# Shaping an antibody Fv against a Streptomyces DUF222 protein

A tryptophan in a loop marks this site on a DUF222 domain-containing protein from Streptomyces, beside a helical stretch rich in acidic side chains. All structures and outcomes here come from computation and have not been checked by experiment.

Target: MNGRVTHTVMDDELAGLLEDLDGLSWVPGVDLILAGIREAATAATDGRLDTDTTSTLLSAIANPHGPDLTAALAHLAQHLTSTQNRALDQLDPHTAKKVAELGERHAHDTALYAPKDGPNEAAGLIYPST

Starting Fv: VH: DVQLQESGPSLVKPSQTLSLTCSVTGDAGRMKLLSWIRKFPGNRLEYMGYVLGENIIIYNPSLKSRISITRDTSKNQYYLDLNSVTTEDTATYYCANYLRGYWGQGTLVTVSA VL: DIVLTQSPATLSVTPGNSVSLSCRASQSVRNLLHWYQQKSHESPRLLIKFASQSMSGIPSRFSGSGSGTDFTLSINSVETEDFGMYFCQQSGGPHFTFGGGTKLEIK

Folding the sequences together gives this model.
């Protein structure tokens, strides 16, 4: 009789993305990032979040007013396309410059244009305070 | 239920291109990781390569000059092309999503004159 | 290439007994090691992913353990339907490889 309503599985689109990306777990960092997403998602479905932690997690993912994971991932891409990544040391200078410019553009455009208003408004409705 | 099915010729002549299709049904187009794997006579398995989405493509280095794996999103089909085949390419060919445990039934391709 | 060495090549067992199958990698693959069963004229069946995670619908008598370079598939109380080939496969680098297999056969 019990468990019918509260035993909700992870969203089908999220589950499918994680299952596909598991195929890249050999890439350094990927399995840990996926594990973090999986933990947050299962905490929600297991009832281990409340309105405060749900609102905080939404803001941690997408926050137009401060640091968030959206920006962190954009700057990780910039870091990977930069001279900080020694895998790129063998590129010819023209290609290396183009690669770095693409990463810089991604981080810049994410800071300006990533849609963050939805999660931010939802967080305020769920837990109206900070 | 997700189903994978290989199709293509069962006999190919040396120096020709082996072309196979993997048709995916039952996943609503959601599954994006697809691999090609072959089993030689004598029970040896070889991972040929895989594709994630349309643009992450990893090939077995021993095949990289001869192999192409592509996807047609509108048909939810994946394609394997193996150029310049020899009798050493005789095998049963599978398409699979190895992490979800989905495998086609396999198709035997014989390369002979 | 990361070479996977499976031992023994053949394992004869009386149903009801327990067995362990070994897979050793030539370099660390962390937990990125997977186990398959393949019976004659069938496709491989994924039993265990990521060293120890049982796939849905796999009998509990199958379990996986290990990390790094040494991995074990355990079958407690082997049943007659368990006979066939067993393969390990690593995804610890860009190029995935299979082991040579262990044949599990009735004694």
């Amino acid at each position: 009789m019990n468990g019918r309503v509260t035993h909700t599985v992870m969203d089908d689109e999220l589950a499918g993305l994680l299952e596909d990306l598991d195929g890249l777990s050999w890439v350094p960092g990927v399995d840990l990032i996926l594990a973090g997403i999986r933990e947050a998602a299962t905490a929600a479905t297991d009832g281990r979040l409340d309105t405060d932690t749900t609102s905080t997690l939404l803001s941690a993912i997408a926050n137009p007013h401060g640091p968030d994971l959206t920006a962190a991932l954009a700057h990780l891409a910039q870091h990977l396309t930069s001279t900080q990544n020694r895998a790129l040391d063998q590129l010819d200078p023209h290609t290396a410059k183009k690669v770095a410019e693409l990463g810089e553009r991604h981080a810049h455009d994410t800071a300006l244009y990533a849609p963050k208003d939805g999660p931010n408004e939802a967080a305020g409705l769920i837990y109206p305070s900070t | 239920d997700v189903q994978l099915q290989e199709s293509g010729p069962s006999l190919v002549k040396p120096s020709q291109t082996l072309s196979l299709t993997c048709s995916v049904t039952g996943d609503a187009g959601r599954m994006k990781l697809l691999s090609w794997i072959r089993k030689f006579p004598g029970n040896r398995l070889e991972y040929m390569g895989y594709v994630l989405g349309e643009n992450i493509i990893i090939y077995n280095p021993s095949l990289k000059s001869r192999i192409s794996i592509t996807r047609d999103t509108s048909k939810n089909q994946y394609y394997l092309d193996l150029n310049s085949v020899t009798t050493e390419d005789t095998a049963t060919y599978y398409c699979a999503n190895y992490l979800r445990g989905y495998w086609g039934q396999g198709t035997l391709v014989t390369v002979s004159a | 290439d990361i070479v996977l060495t499976q031992s023994p090549a053949t394992l004869s067992v009386t149903p009801g007994n327990s067995v362990s199958l070994s897979c050793r990698a030539s370099q660390s693959v962390r937990n990125l090691l997977h186990w398959y069963q393949q019976k004659s004229h069938e496709s491989p069946r994924l039993l265990i992913k990521f060293a120890s995670q049982s796939m849905s619908g796999i009998p509990s008598r199958f379990s996986g353990s290990g990390s790094g370079t040494d991995f074990t598939l355990s079958i407690n109380s082997v049943e007659t339907e368990d006979f066939g080939m067993y393969f390990c496969q690593q995804s610890g680098g860009p190029h995935f490889t299979f082991g040579g297999g262990t044949k599990l056969e009735i004694k």

HC and LC mark the binder's heavy and light chains, each numbered sequentially; residues without a chain label belong to the target. Each variant is made from the reference, the best design so far, and compared with it.

## 1. HC K32->W, LC L32->H

In CDR-H1, HC K32 touches D20 and hydrogen-bonds to it through the backbone. In CDR-L1, LC L32 rests against S25 and W26.

Predicted binding is improved, and both substitutions enter the reference. HC W32 keeps the D20 contacts, LC H32 hydrogen-bonds to the side chain and backbone of S25, and HC N97 gains a bond to D20. The added polar pairing may help, though neither substitution is isolated.

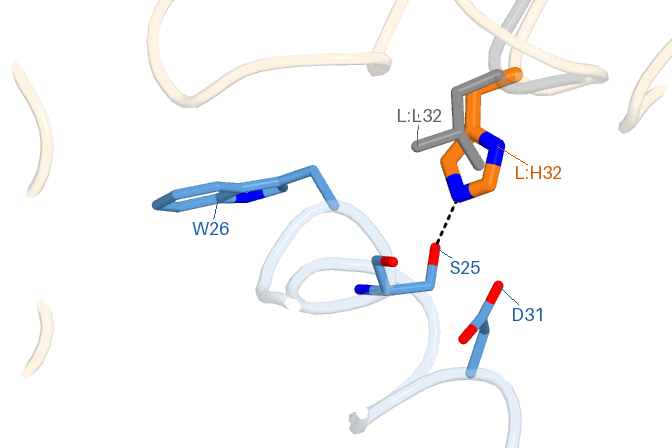
LC L32->H near S25, W26 and D31, with the old side chain gray, the new one orange and target residues blue. These views use one predicted model apiece and draw its polar contacts as dashes; a bond that most other predictions lack is treated as absent in the text.

## 2. HC M31->I, HC L99->S

HC M31 grazes D20, while HC L99 in CDR-H3 lies against D22.

The variant scores above the reference and replaces it. HC I31 remains peripheral, but HC S99 and HC Y98 bond to the backbone at E19 and D22, respectively, which may contribute.

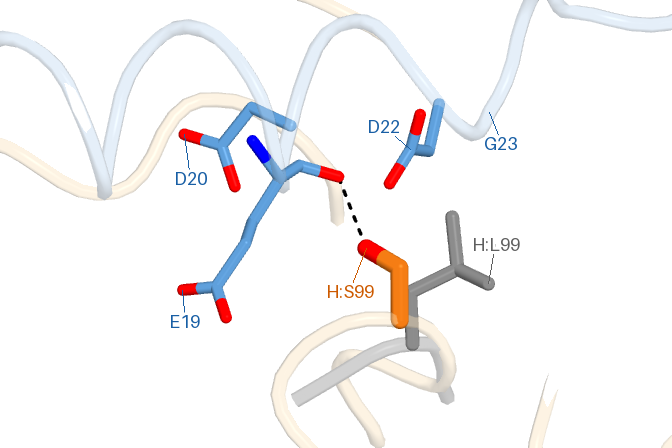
HC L99->S near E19, D20, D22 and G23.

## 3. HC L33->F, HC N55->G, HC S99->L, LC F96->Y

HC L33 covers D20 and G23, HC N55 has no steady contact, HC S99 bonds to E19, and LC F96 meets W26.

The result is a predicted loss. HC F33 keeps its partners, but the backbone bonds from HC positions 98 and 99 disappear. LC Y96 trades W26 packing for a bond to the G23 backbone, possibly a poor exchange.

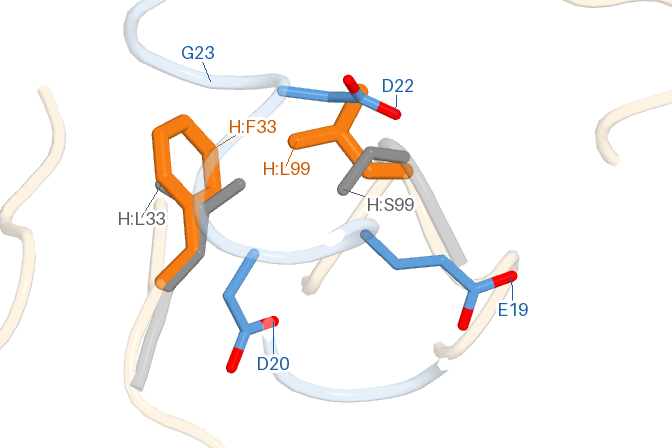
HC S99->L and HC L33->F near E19, D20, D22 and G23.

## 4. HC L33->F, LC S91->Q

HC L33 sits over D20 and G23; LC S91 in CDR-L3 only brushes W26.

Predicted binding is essentially unchanged, so the reference stays. HC F33 touches the same residues, while the longer LC Q91 hydrogen-bonds to S25 and the D22 backbone. Extra bonds alone do not guarantee a gain.

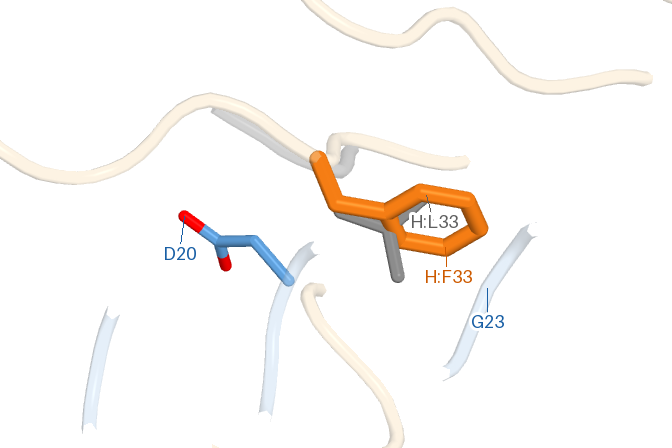
HC L33->F near D20 and G23.

## 5. HC L33->F, HC L34->M, HC S99->L, LC S91->Q

The preceding pair returns with substitutions at HC L34, which makes no steady contact, and HC S99, which bonds to the E19 backbone.

This combination gives a predicted gain, and all four are carried forward. HC L99 lies against D22, LC Q91 repeats its bonds, and LC H32 and LC F50 extend to D31 and S25, respectively. Comparison with variant 4 implicates HC M34, HC L99 or both, perhaps through a better overall fit.

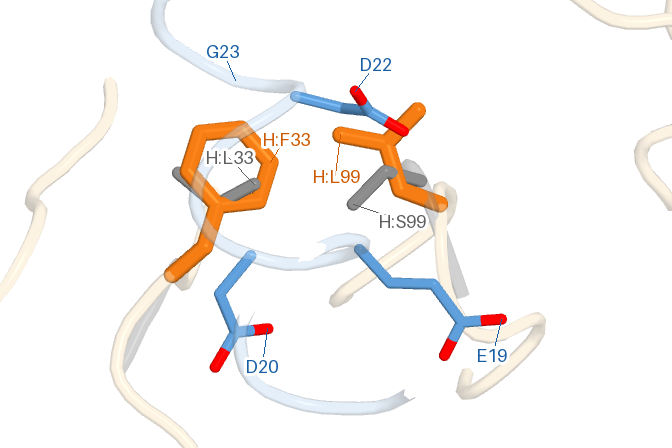
HC L33->F and HC S99->L near E19, D20, D22 and G23.

## 6. HC G29->T, HC R100->L

HC G29 has no steady partner. HC R100 forms a salt bridge with D20, bonds to the G16 backbone and leans on G16 and E19.

The variant scores far below the reference. HC L100 retains only the E19 contact. Removing a positive charge from this acidic helix is the likeliest cause.

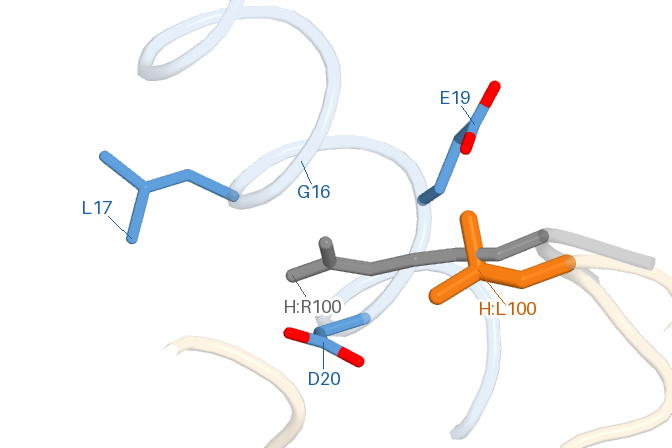
HC R100->L near G16, L17, E19 and D20.

## 7. HC L99->G, HC R100->K

These CDR-H3 neighbours cover D22 and bridge to D20, respectively.

Predicted binding is reduced. HC K100 preserves arginine's contacts, but HC G99 leaves D22 and only skims E19. Lost packing, a more flexible loop or lysine's different geometry could be responsible.

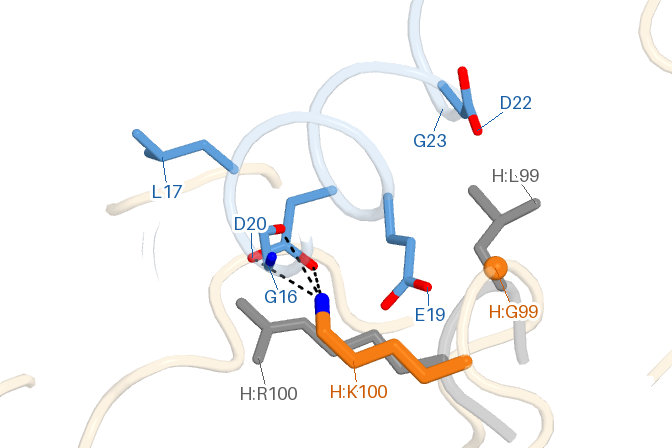
HC R100->K and HC L99->G near G16, L17, E19, D20, D22 and G23.

## 8. LC H32->G, LC P94->K

LC H32 bonds to S25 and touches D31; LC P94 borders W26.

The pair is predicted to be harmless, with no clear gain, and is not kept. LC G32 has no steady contact, while LC K94 still meets W26. Histidine's bonds may be dispensable here, or lysine may compensate on this acidic target.

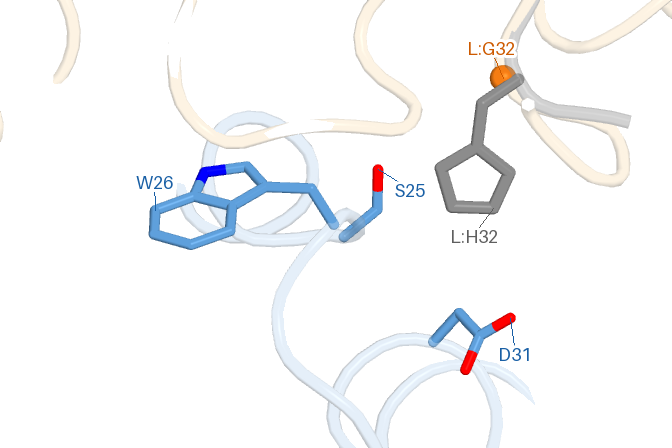
LC H32->G near S25, W26 and D31.

## 9. HC F33->M, LC F96->Y

HC F33 lies across D20 and G23, and LC F96 against W26.

Together the substitutions are predicted to be harmful. HC M33 keeps its partners, and LC Y96 stays against W26 while adding bonds to it and the G23 backbone. These contacts do not explain the loss, though variant 3 also carries this tyrosine and scores lower.

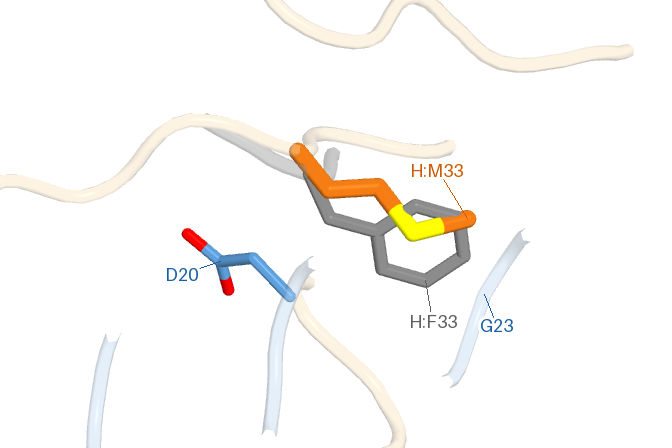
HC F33->M near D20 and G23.

## 10. HC Y50->K, HC R100->Y, LC F50->I, LC G93->L

HC Y50 hydrogen-bonds to W26, HC R100 pairs with D20, LC F50 covers D22 and S25, and LC G93 grazes W26.

A large predicted loss follows. The model cannot place this variant reliably, so its contacts are unknown. Disturbing both the helix and loop contacts at once may leave too little to orient the Fv.

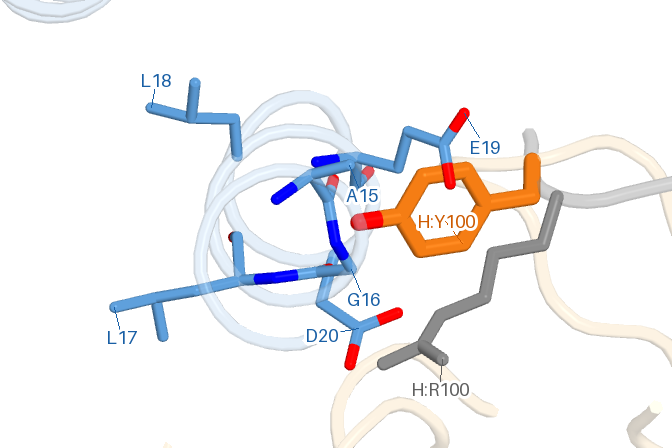
HC R100->Y near target residues A15 through D20, with the variant laid onto the reference pose.

## 11. HC Y50->R, LC G92->S

HC Y50 in CDR-H2 bonds to W26, which LC G92 only brushes.

This variant scores below the reference. HC R50 loses that bond and merely skims G23 and W26, LC S92 stays marginal, and LC R30 loses its bond to S25. Positive charge seems a poor replacement for tyrosine beside the indole ring.

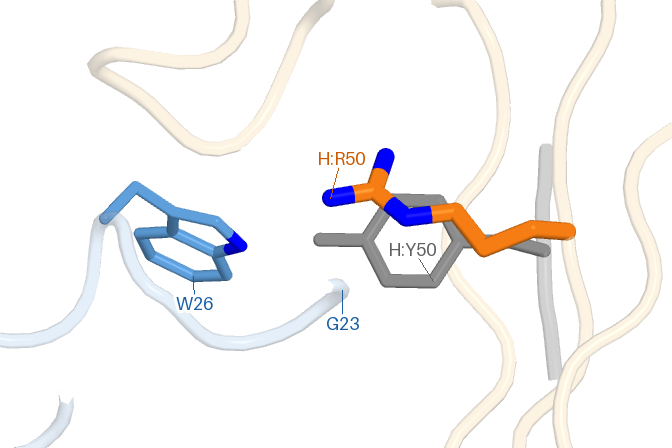
HC Y50->R near G23 and W26.

## 12. HC W32->F, HC L99->N, HC R100->K, LC H32->Y

HC W32 and HC R100 hold D20, HC L99 touches D22, and LC H32 bonds to S25.

Predicted binding is sharply reduced. HC F32 and HC K100 both lose their hold on D20, the probable cause. New bonds from HC N99 to the E19 backbone and LC Y32 to D31 do not compensate. Unlike in variant 7, lysine fails to keep the salt bridge.

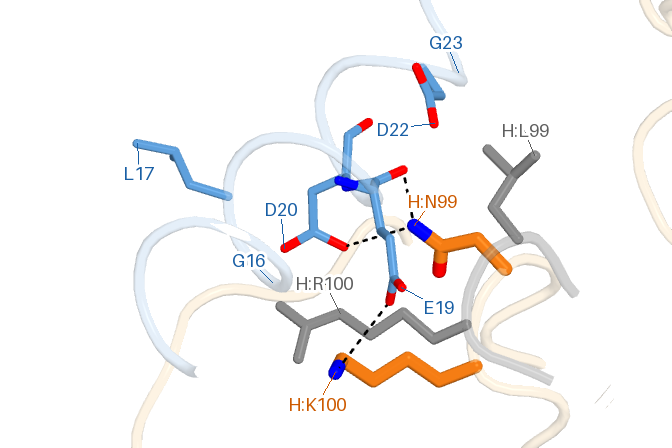
HC R100->K and HC L99->N near G16, L17, E19, D20, D22 and G23.

## 13. HC L52->F, HC R100->H

HC L52 meets the hydrophobic L21 and L24, while HC R100 engages G16, E19 and D20.

The outcome is a predicted loss. HC F52 keeps both leucines and reaches D20. HC H100 hydrogen-bonds to E19 and D20 but forms no salt bridge, and HC W32 loses its bond to D20. The shorter, mostly neutral histidine probably anchors the helix less well.

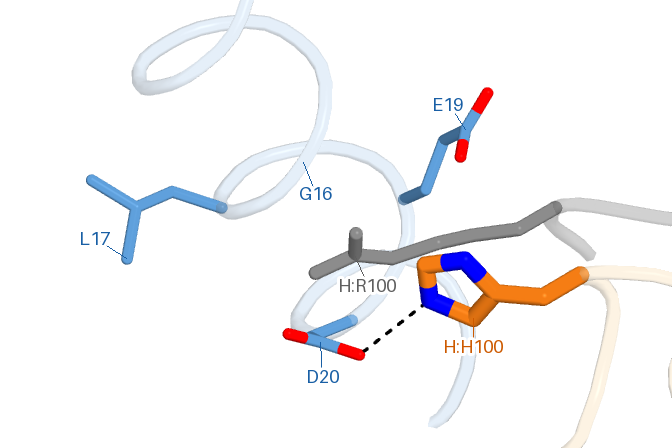
HC R100->H near G16, L17, E19 and D20.

## 14. LC F50->L, LC P94->D

LC F50 in CDR-L2 spans D22 and S25; LC P94 adjoins W26.

The variant falls below the reference in score. LC L50 makes no steady contact, whereas LC D94 still touches W26. Losing the ring's broad surface may hurt, as may adding negative charge near an acidic target.

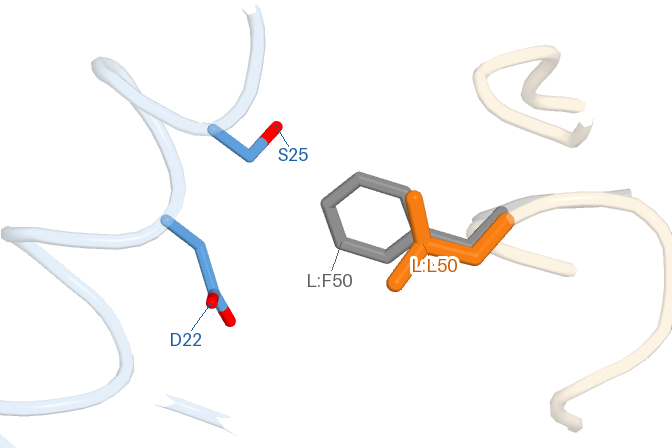
LC F50->L near D22 and S25.

## 15. HC Y50->I, LC Q91->N, LC G92->A, LC F96->I

HC Y50 and LC F96 engage W26, LC G92 grazes it, and LC Q91 bonds to D22 and S25.

The set is predicted to be very harmful. Neither isoleucine holds a steady contact, the shorter LC N91 loses glutamine's bonds, and LC A92 stays peripheral. HC W32 also leaves D20. Stripping the aromatic surroundings from W26 plausibly loosens the wider interface.

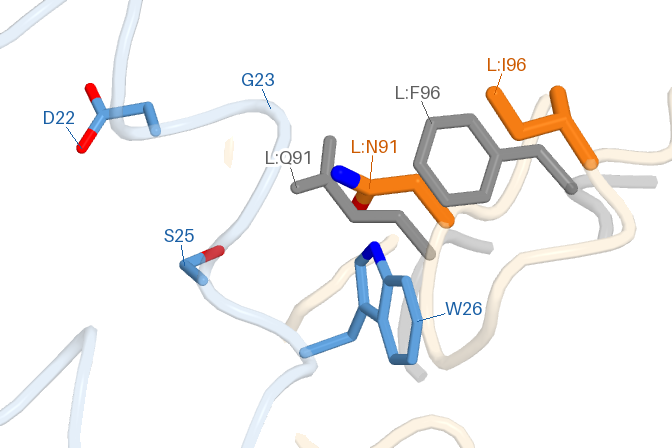
LC Q91->N and LC F96->I near D22, G23, S25 and W26.

## 16. LC G93->Q, LC F96->S

LC G93 lightly touches W26, while LC F96 rests against it.

Predicted binding is reduced. LC Q93 adds little, LC S96 loses contact, and LC Q91 shifts its bond from S25 to the G23 backbone. Serine is probably too small and polar to support the indole.

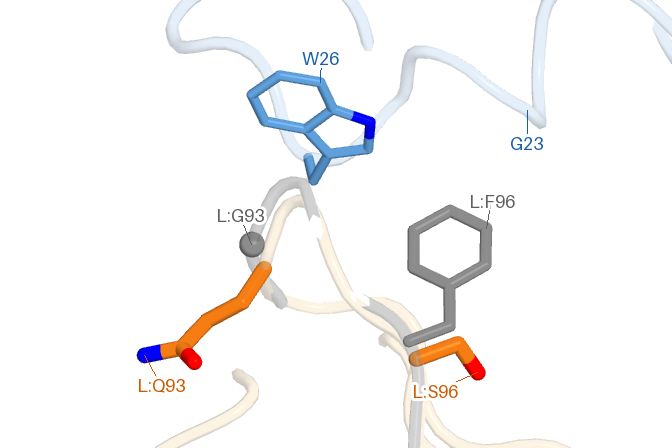
LC F96->S and LC G93->Q near G23 and W26.

## What the target wants

Variant 5 is the best overall, scoring far above the start with a confidently predicted interface. It carries HC I31, W32, F33 and M34, and LC H32 and Q91.

Final Fv: VH: DVQLQESGPSLVKPSQTLSLTCSVTGDAGRIWFMSWIRKFPGNRLEYMGYVLGENIIIYNPSLKSRISITRDTSKNQYYLDLNSVTTEDTATYYCANYLRGYWGQGTLVTVSA VL: DIVLTQSPATLSVTPGNSVSLSCRASQSVRNHLHWYQQKSHESPRLLIKFASQSMSGIPSRFSGSGSGTDFTLSINSVETEDFGMYFCQQQGGPHFTFGGGTKLEIK

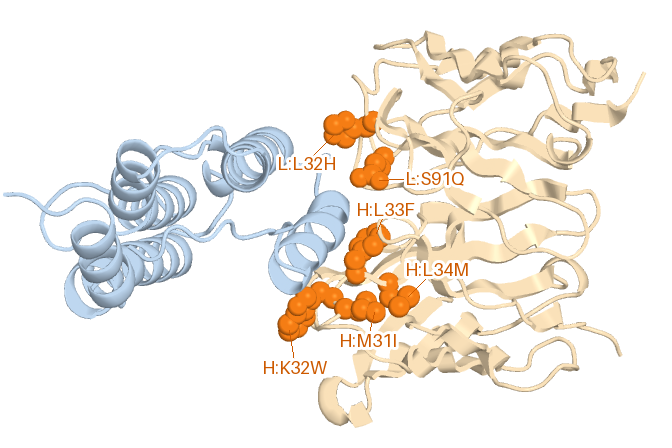
The final complex, with the target pale blue, the binder pale orange and side chains that differ from the start as orange spheres.

Because substitutions come in groups, preferences at single positions are inferences. At the acidic helix, the predictions favor a long, positive arginine at HC 100, with HC W32 and HC N97 also bonding to D20. Around W26 they favor aromatic side chains: HC Y50 for its hydrogen bond and LC F96 for packing.

Hydrophobic residues suit the surface between: HC F33 over G23, HC L52 and HC I56 against L24, and HC L99 and LC F50 against D22. LC Q91 and LC R30 supply polar partners for S25, the latter also pairing with D31, while LC H32 appears more replaceable.

The predictions argue against replacing HC R100, removing the rings at HC 50, LC 50 or LC 96, and giving up a D20 or W26 contact for hydrogen bonds elsewhere.